The target is a predicted nucleotidyltransferase from Sulfobacillus thermosulfidooxidans. The site is a mostly helical surface where small hydrophobic patches lie among polar and acidic side chains. The binder is a nanobody, numbered sequentially rather than by an antibody scheme.

Target sequence: MLHPVIVQHLDALRALCEQEQISQCVIFGSATRTDFRAGISDVDIIVTFEPDQVVTAFRLSRLAQTISQIVGHSVDLHTWSEIHPKIQSIIKRNGVTIFERRAG

Starting nanobody: QVQLVESGGALVQPGGSLRLSCAASGFTLIDYTLRWYRQAPGKEREWVAGMVLYRNIISYEDSVKGRFTISRDDARNTVYLQMNSLKPEDTAVYYCNVIGEGDYWGQGTQVTVSS

At the outset, the binder's CDR2 lays Ile57 across target Ala12, Ala15, Leu16 and Gln19, sets Val52 against Ile70 and Tyr54 against Thr66, and pairs Arg55 with Glu20. Thr33 in CDR1 and Ile99 in CDR3 hydrogen-bond to target Gln69. From the framework, Trp47 rests on target Gln8 and His9, and Lys65 forms a salt bridge with Asp11. All structures and outcomes here are computed predictions, not laboratory measurements.

## Variant 1: Thr33 and Ser59

When p.Thr33Asp and p.Ser59Asn are introduced, the predicted complex is far weaker than the starting one. Binder Thr33 had nestled against target Gln69 with hydrogen bonds, while Ser59 only grazed Ala12. The variant cannot be placed reliably. Burying a carboxylate beside Gln69 may be costly, but the two effects cannot be separated.

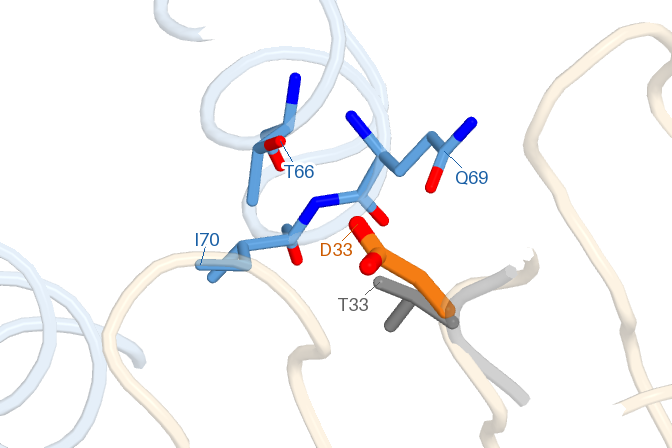
The p.Thr33Asp variant overlaid on the earlier pose, with the old side chain gray, the new one orange, and target Thr66, Gln69 and Ile70 blue. The close-ups each come from a single predicted structure, whose polar contacts are dashed; the text goes by what most predictions agree on, which may be fewer bonds.

## Variant 2: Ile30 and Asp103

Computationally, the binder carrying p.Ile30Ser and p.Asp103Gln binds much less favorably than the starting design. Neither original residue had a steady contact with the target, yet no dependable binding mode emerges. The contacts do not explain this.

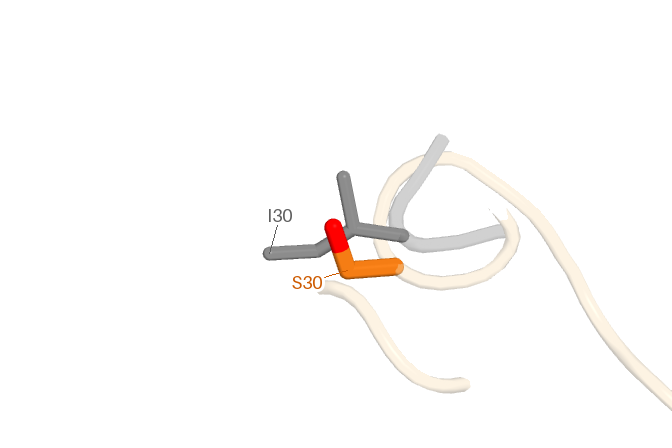
The p.Ile30Ser site, with no target residue near enough to draw.

## Variant 3: Tyr32 and Ser59

Combining p.Tyr32Pro with p.Ser59Asn likely disfavors complex formation, and heavily. Binder Tyr32 and Ser59 only brushed target Gln69 and Ala12, respectively, but the variant's placement is uncertain. Proline restricts the backbone and could distort CDR1 beside Thr33, though Asn59, shared with variant 1, is also suspect.

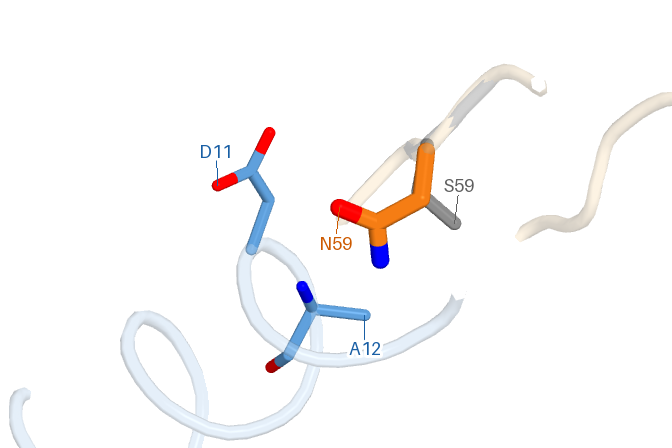
The p.Ser59Asn change overlaid on the earlier pose, near target Asp11 and Ala12.

## Variant 4: Tyr32 and Arg35

Next come p.Tyr32Ser and p.Arg35Thr. This binder is predicted to bind far more weakly than the starting design. Both CDR1 residues lay lightly against target Gln69, with Arg35 also skimming Ile70 through Gly72. No convincing complex remains, perhaps because shorter side chains support this edge poorly.

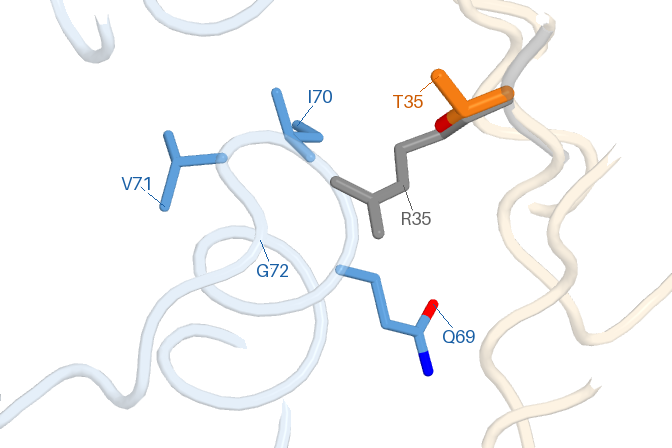
The p.Arg35Thr change overlaid on the earlier pose, beside target Gln69 through Gly72.

## Variant 5: Arg55 and Ile57

Introduced into the starting binder, p.Arg55Asn and p.Ile57Leu are a major setback for predicted binding. The new contacts are unresolved, but neutral asparagine cannot replace binder Arg55's salt bridge to target Glu20. Leucine, branching differently from isoleucine, may also fit the target's Ala12, Ala15 and Leu16 patch less well.

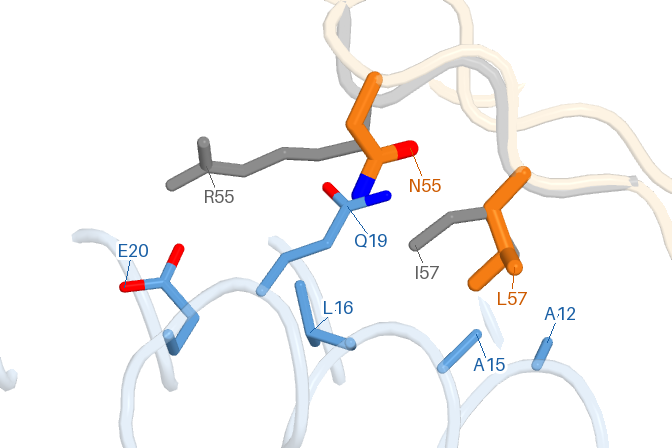
Both p.Arg55Asn and p.Ile57Leu overlaid on the earlier pose, facing target Ala12, Ala15, Leu16, Gln19 and Glu20.

## Variant 6: Thr33 and Ile99

All told, the variant with p.Thr33Tyr and p.Ile99Leu is expected to bind far more weakly than the starting design. Both original residues hydrogen-bonded to target Gln69, and the variant has no well-defined orientation. A tyrosine ring may be too large for threonine's place, although Leu99 could contribute.

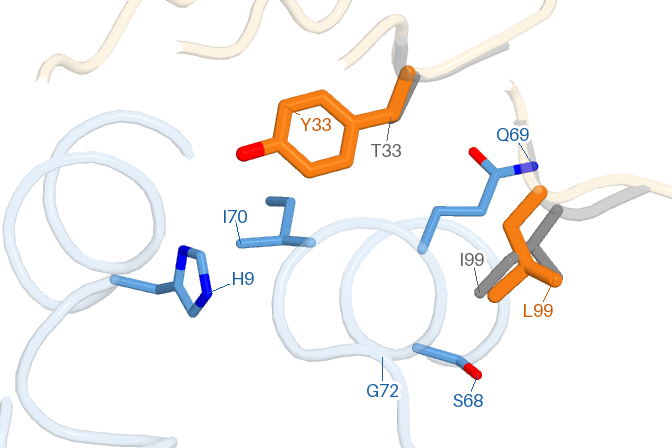
The p.Thr33Tyr and p.Ile99Leu sites with target His9, Ser68, Gln69, Ile70 and Gly72.

## Variant 7: Glu101 and Asp103

When p.Glu101Ser and p.Asp103Gln are introduced, the modelled complex is far tighter, making this the best design so far. Neither CDR3 position steadily contacts the target, before or after. Instead, contacts shift around target Gln69: binder Tyr54 gains a hydrogen bond and Ile99 settles against it, while the backbone hydrogen bonds from Thr33 and Ile99 disappear.

Removing negative charge may alter the loop or ease the approach to a partly acidic site. That is tentative, since p.Asp103Gln also appeared in variant 2. Both mutations are carried forward.

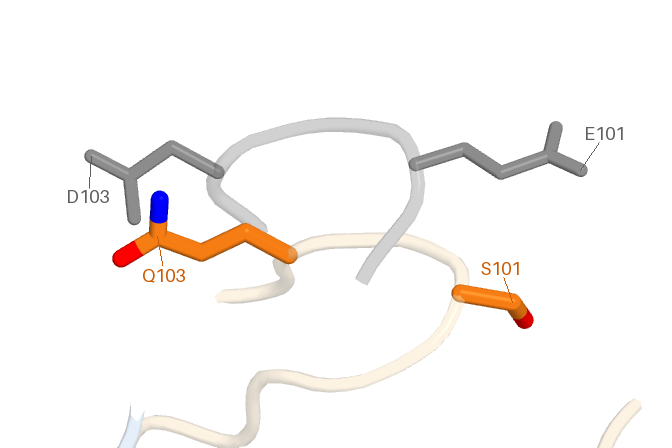
The p.Glu101Ser and p.Asp103Gln sites, with no target residue within drawing range.

## Variant 8: Leu53 and Arg55

Computationally, the binder carrying p.Leu53Phe and p.Arg55Lys compares very unfavorably with the best design so far. Binder Leu53 had no stable target contact, whereas Arg55 engaged Leu16, Gln19 and Glu20. The variant finds no trustworthy pose. Lysine preserves the charge, so the bulkier phenylalanine may be disturbing CDR2.

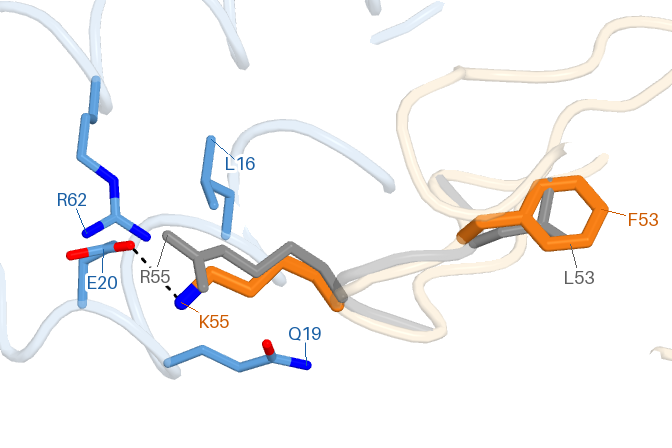
The p.Leu53Phe and p.Arg55Lys sites with target Leu16, Gln19, Glu20 and Arg62.

## Variant 9: Arg55 and Ser101

The pair p.Arg55Leu and p.Ser101Asp likely disfavors complex formation relative to variant 7. Binder Leu55 keeps the backbone hydrogen bond to target Gln19 but loses the Glu20 salt bridge and the packing against Leu16 and Gln19. Asp101 restores a negative charge to CDR3 without engaging the target. Either could account for the decline.

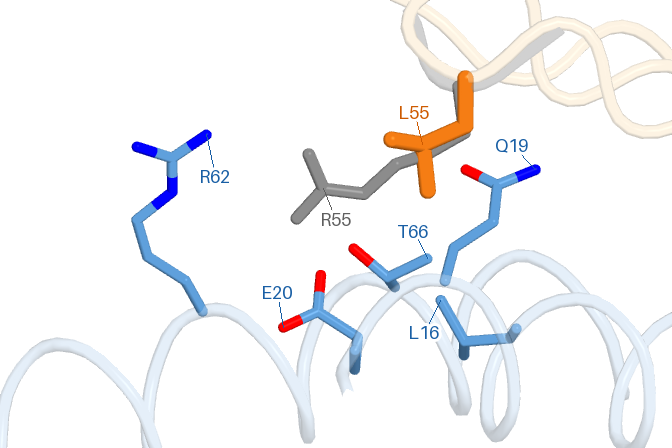
The p.Arg55Leu site with target Leu16, Gln19, Glu20, Arg62 and Thr66.

## Variant 10: Arg55 and Ile99

Now consider p.Arg55Val with p.Ile99Val. Predicted binding is far weaker than for the best design so far. Binder Val99 still leans on target Gln69, but Val55 retains only the backbone hydrogen bond to Gln19. The lost salt bridge and packing point toward position 55, without isolating it.

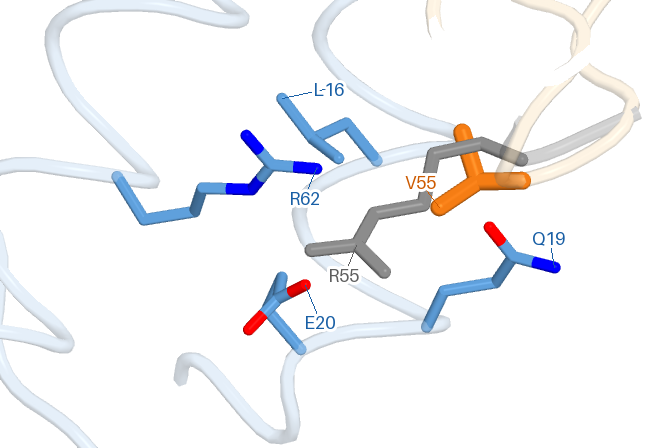
The p.Arg55Val site with target Leu16, Gln19, Glu20 and Arg62.

## Variant 11: Tyr54 and Ile57

Introduced into variant 7, p.Tyr54Ser and p.Ile57Ser are a severe setback for computed binding. Binder Tyr54 had hydrogen-bonded to target Thr66 and Gln69, and Ile57 covered the patch around Ala15. The variant has no reliable placement, plausibly because serine offers neither tyrosine's reach nor isoleucine's hydrophobic surface.

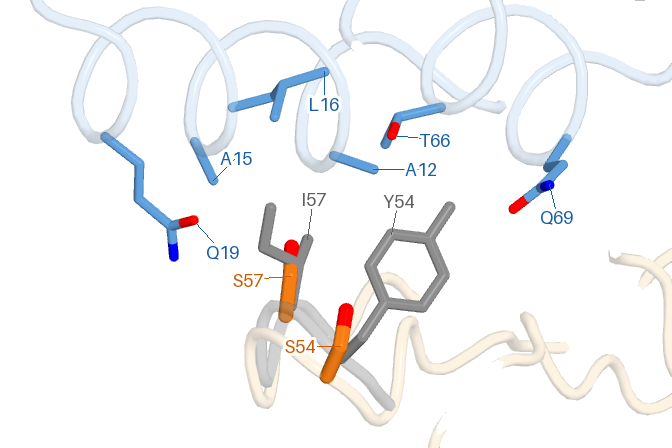
Both p.Tyr54Ser and p.Ile57Ser overlaid on the earlier pose, with target Ala12, Ala15, Leu16, Gln19, Thr66 and Gln69.

## Variant 12: Ile30 and Arg55

All told, the variant with p.Ile30Ser and p.Arg55Lys is predicted to bind more strongly, and it becomes the best design so far. Binder Ser30, like the isoleucine before it, has no steady target contact. Lys55 keeps the salt bridge to target Glu20, the contact with Leu16 and the backbone hydrogen bond to Gln19. It gives up packing against Gln19, but no longer holds a positive charge close to target Arg62, which may relieve repulsion.

Both mutations are carried forward. Each fared badly in another combination (variants 2 and 8), so a poor pair need not condemn both members.

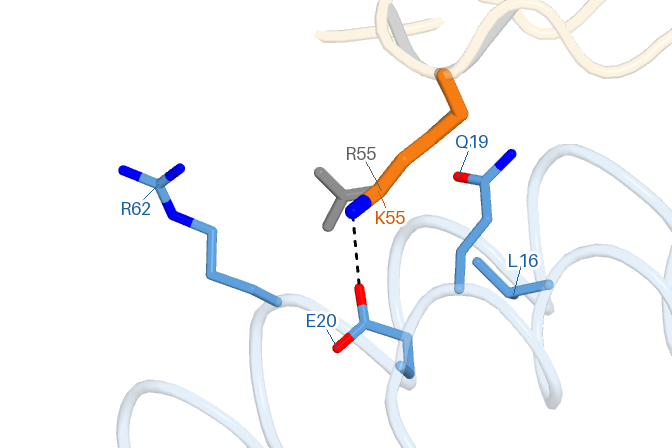
The p.Arg55Lys site with target Leu16, Gln19, Glu20 and Arg62.

## Variant 13: Ser59 and Gly100

When p.Ser59Phe and p.Gly100Asn are introduced, the predicted complex is far weaker than variant 12's. Binder Ser59 rested against target Ala12, and Phe59 reaches His9 and Ile70 as well. However, Asn100 loses glycine's faint contact with target Gln69, and binder Arg35 loses the hydrogen bond it had been making to that residue's backbone. The ring may shift the binder, or CDR3 may need glycine's flexibility.

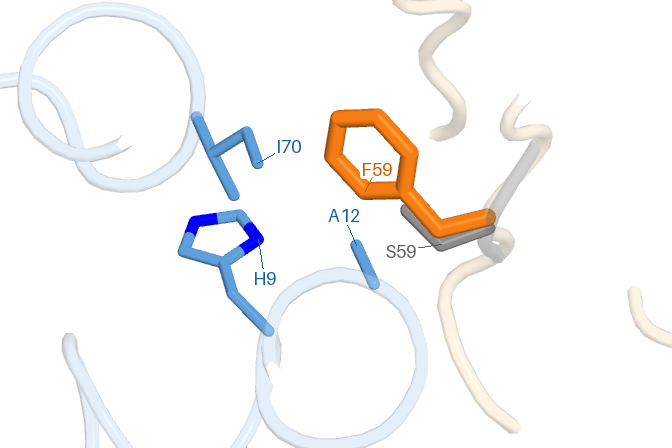
The p.Ser59Phe site with target His9, Ala12 and Ile70.

## Variant 14: Thr33 and Lys55

Computationally, the binder carrying p.Thr33His and p.Lys55Thr binds much less favorably than the best design so far. Its pose is unresolved. Histidine may crowd target Gln69 where binder Thr33 hydrogen-bonded, and a short, neutral Thr55 cannot form the salt bridge to target Glu20.

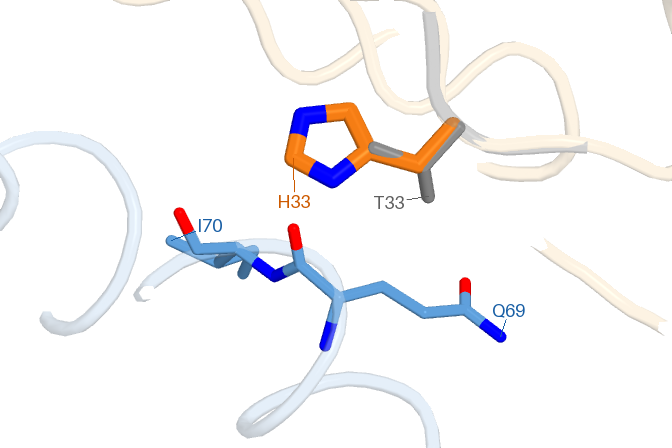
The p.Thr33His change overlaid on the earlier pose, beside target Gln69 and Ile70.

## Variant 15: Arg35 and Ile57

Together, p.Arg35Tyr and p.Ile57Ala likely disfavor complex formation by a wide margin against variant 12. No credible arrangement emerges. Tyrosine probably cannot reproduce binder Arg35's hydrogen bond to the target's Gln69 backbone, and alanine would cover less of the hydrophobic patch beneath binder Ile57.

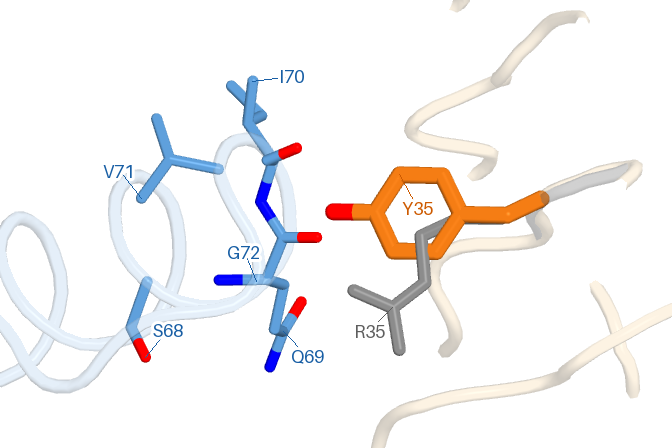
The p.Arg35Tyr change overlaid on the earlier pose, beside target Ser68 through Gly72.

## Variant 16: Lys55 and Ile99

Here the mutations are p.Lys55Ile and p.Ile99Leu. This binder is expected to bind far more weakly than the best design so far. Its contacts cannot be assigned, but Ile55 lacks the charge that paired with target Glu20, and Leu99 may sit differently against target Gln69. Either could be responsible.

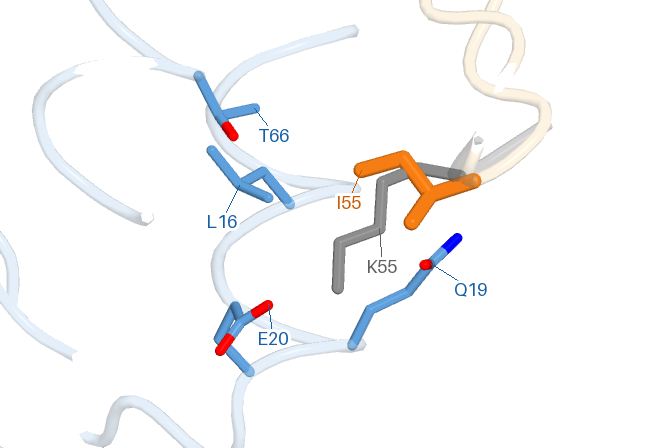
The p.Lys55Ile site with target Leu16, Gln19, Glu20 and Thr66.

## Variant 17: Tyr54 and Gly100

Introduced into variant 12, p.Tyr54His and p.Gly100His are a setback for predicted binding. Binder His54 keeps the packing and hydrogen bond with target Thr66 but loses the bond to Gln69, perhaps because it is shorter. His100 has no steady contact, binder Ser59 loses its packing against target Ala12, and binder Arg35 again releases the Gln69 backbone. That last loss accompanies both replacements of Gly100, suggesting that glycine helps preserve the local geometry.

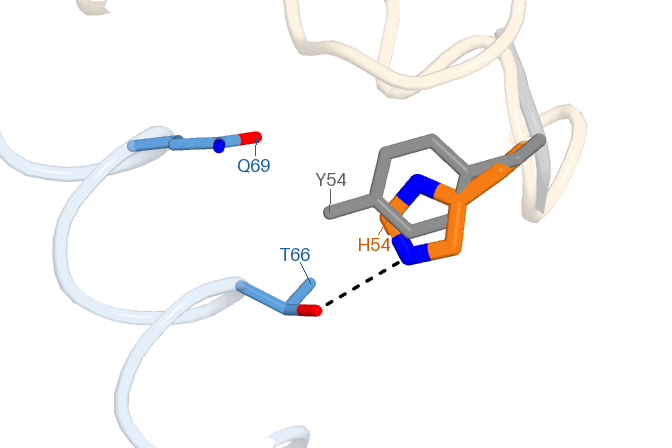
The p.Tyr54His site with target Thr66 and Gln69.

## What this target wants

The overall best is variant 12, carrying p.Ile30Ser, p.Arg55Lys, p.Glu101Ser and p.Asp103Gln. Its interface is confidently modelled, and its predicted binding is far better than the starting design's.

Final nanobody: QVQLVESGGALVQPGGSLRLSCAASGFTLSDYTLRWYRQAPGKEREWVAGMVLYKNIISYEDSVKGRFTISRDDARNTVYLQMNSLKPEDTAVYYCNVIGSGQYWGQGTQVTVSS

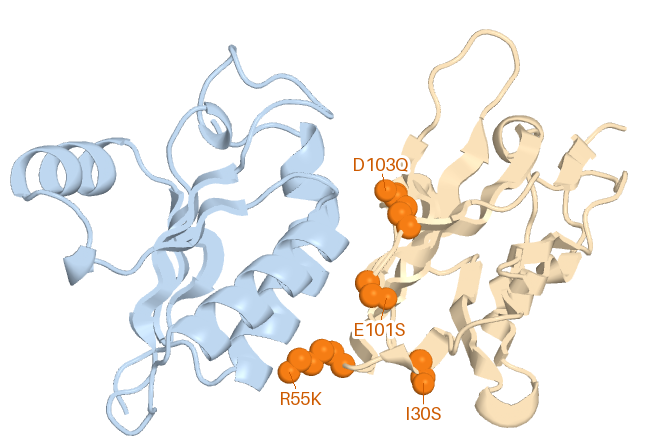
The final complex, with the target pale blue, the binder pale orange and the side chains that differ from the start as orange spheres.

The predictions favor a positive side chain at binder position 55 facing target Glu20, with lysine apparently avoiding target Arg62 better than arginine. They favor hydrophobic Ile57 over the target's Ala12, Ala15 and Leu16, and the long, polar aromatic Tyr54 spanning target Thr66 and Gln69. Around Gln69, the preferred binder offers a small hydrogen-bonding Thr33, a long donor in Arg35, aliphatic Ile99 and flexible Gly100. Binder Trp47, Val52 and Lys65 complete the interface but were never varied.

The predictions also favor a small residue at binder position 59 and neutral residues at 101 and 103 together. They argue against removing the charge at 55, shrinking 54 or 57, adding bulk or negative charge at 33, and replacing Arg35 or Gly100. Because the mutations came in pairs, each single-position preference remains an inference.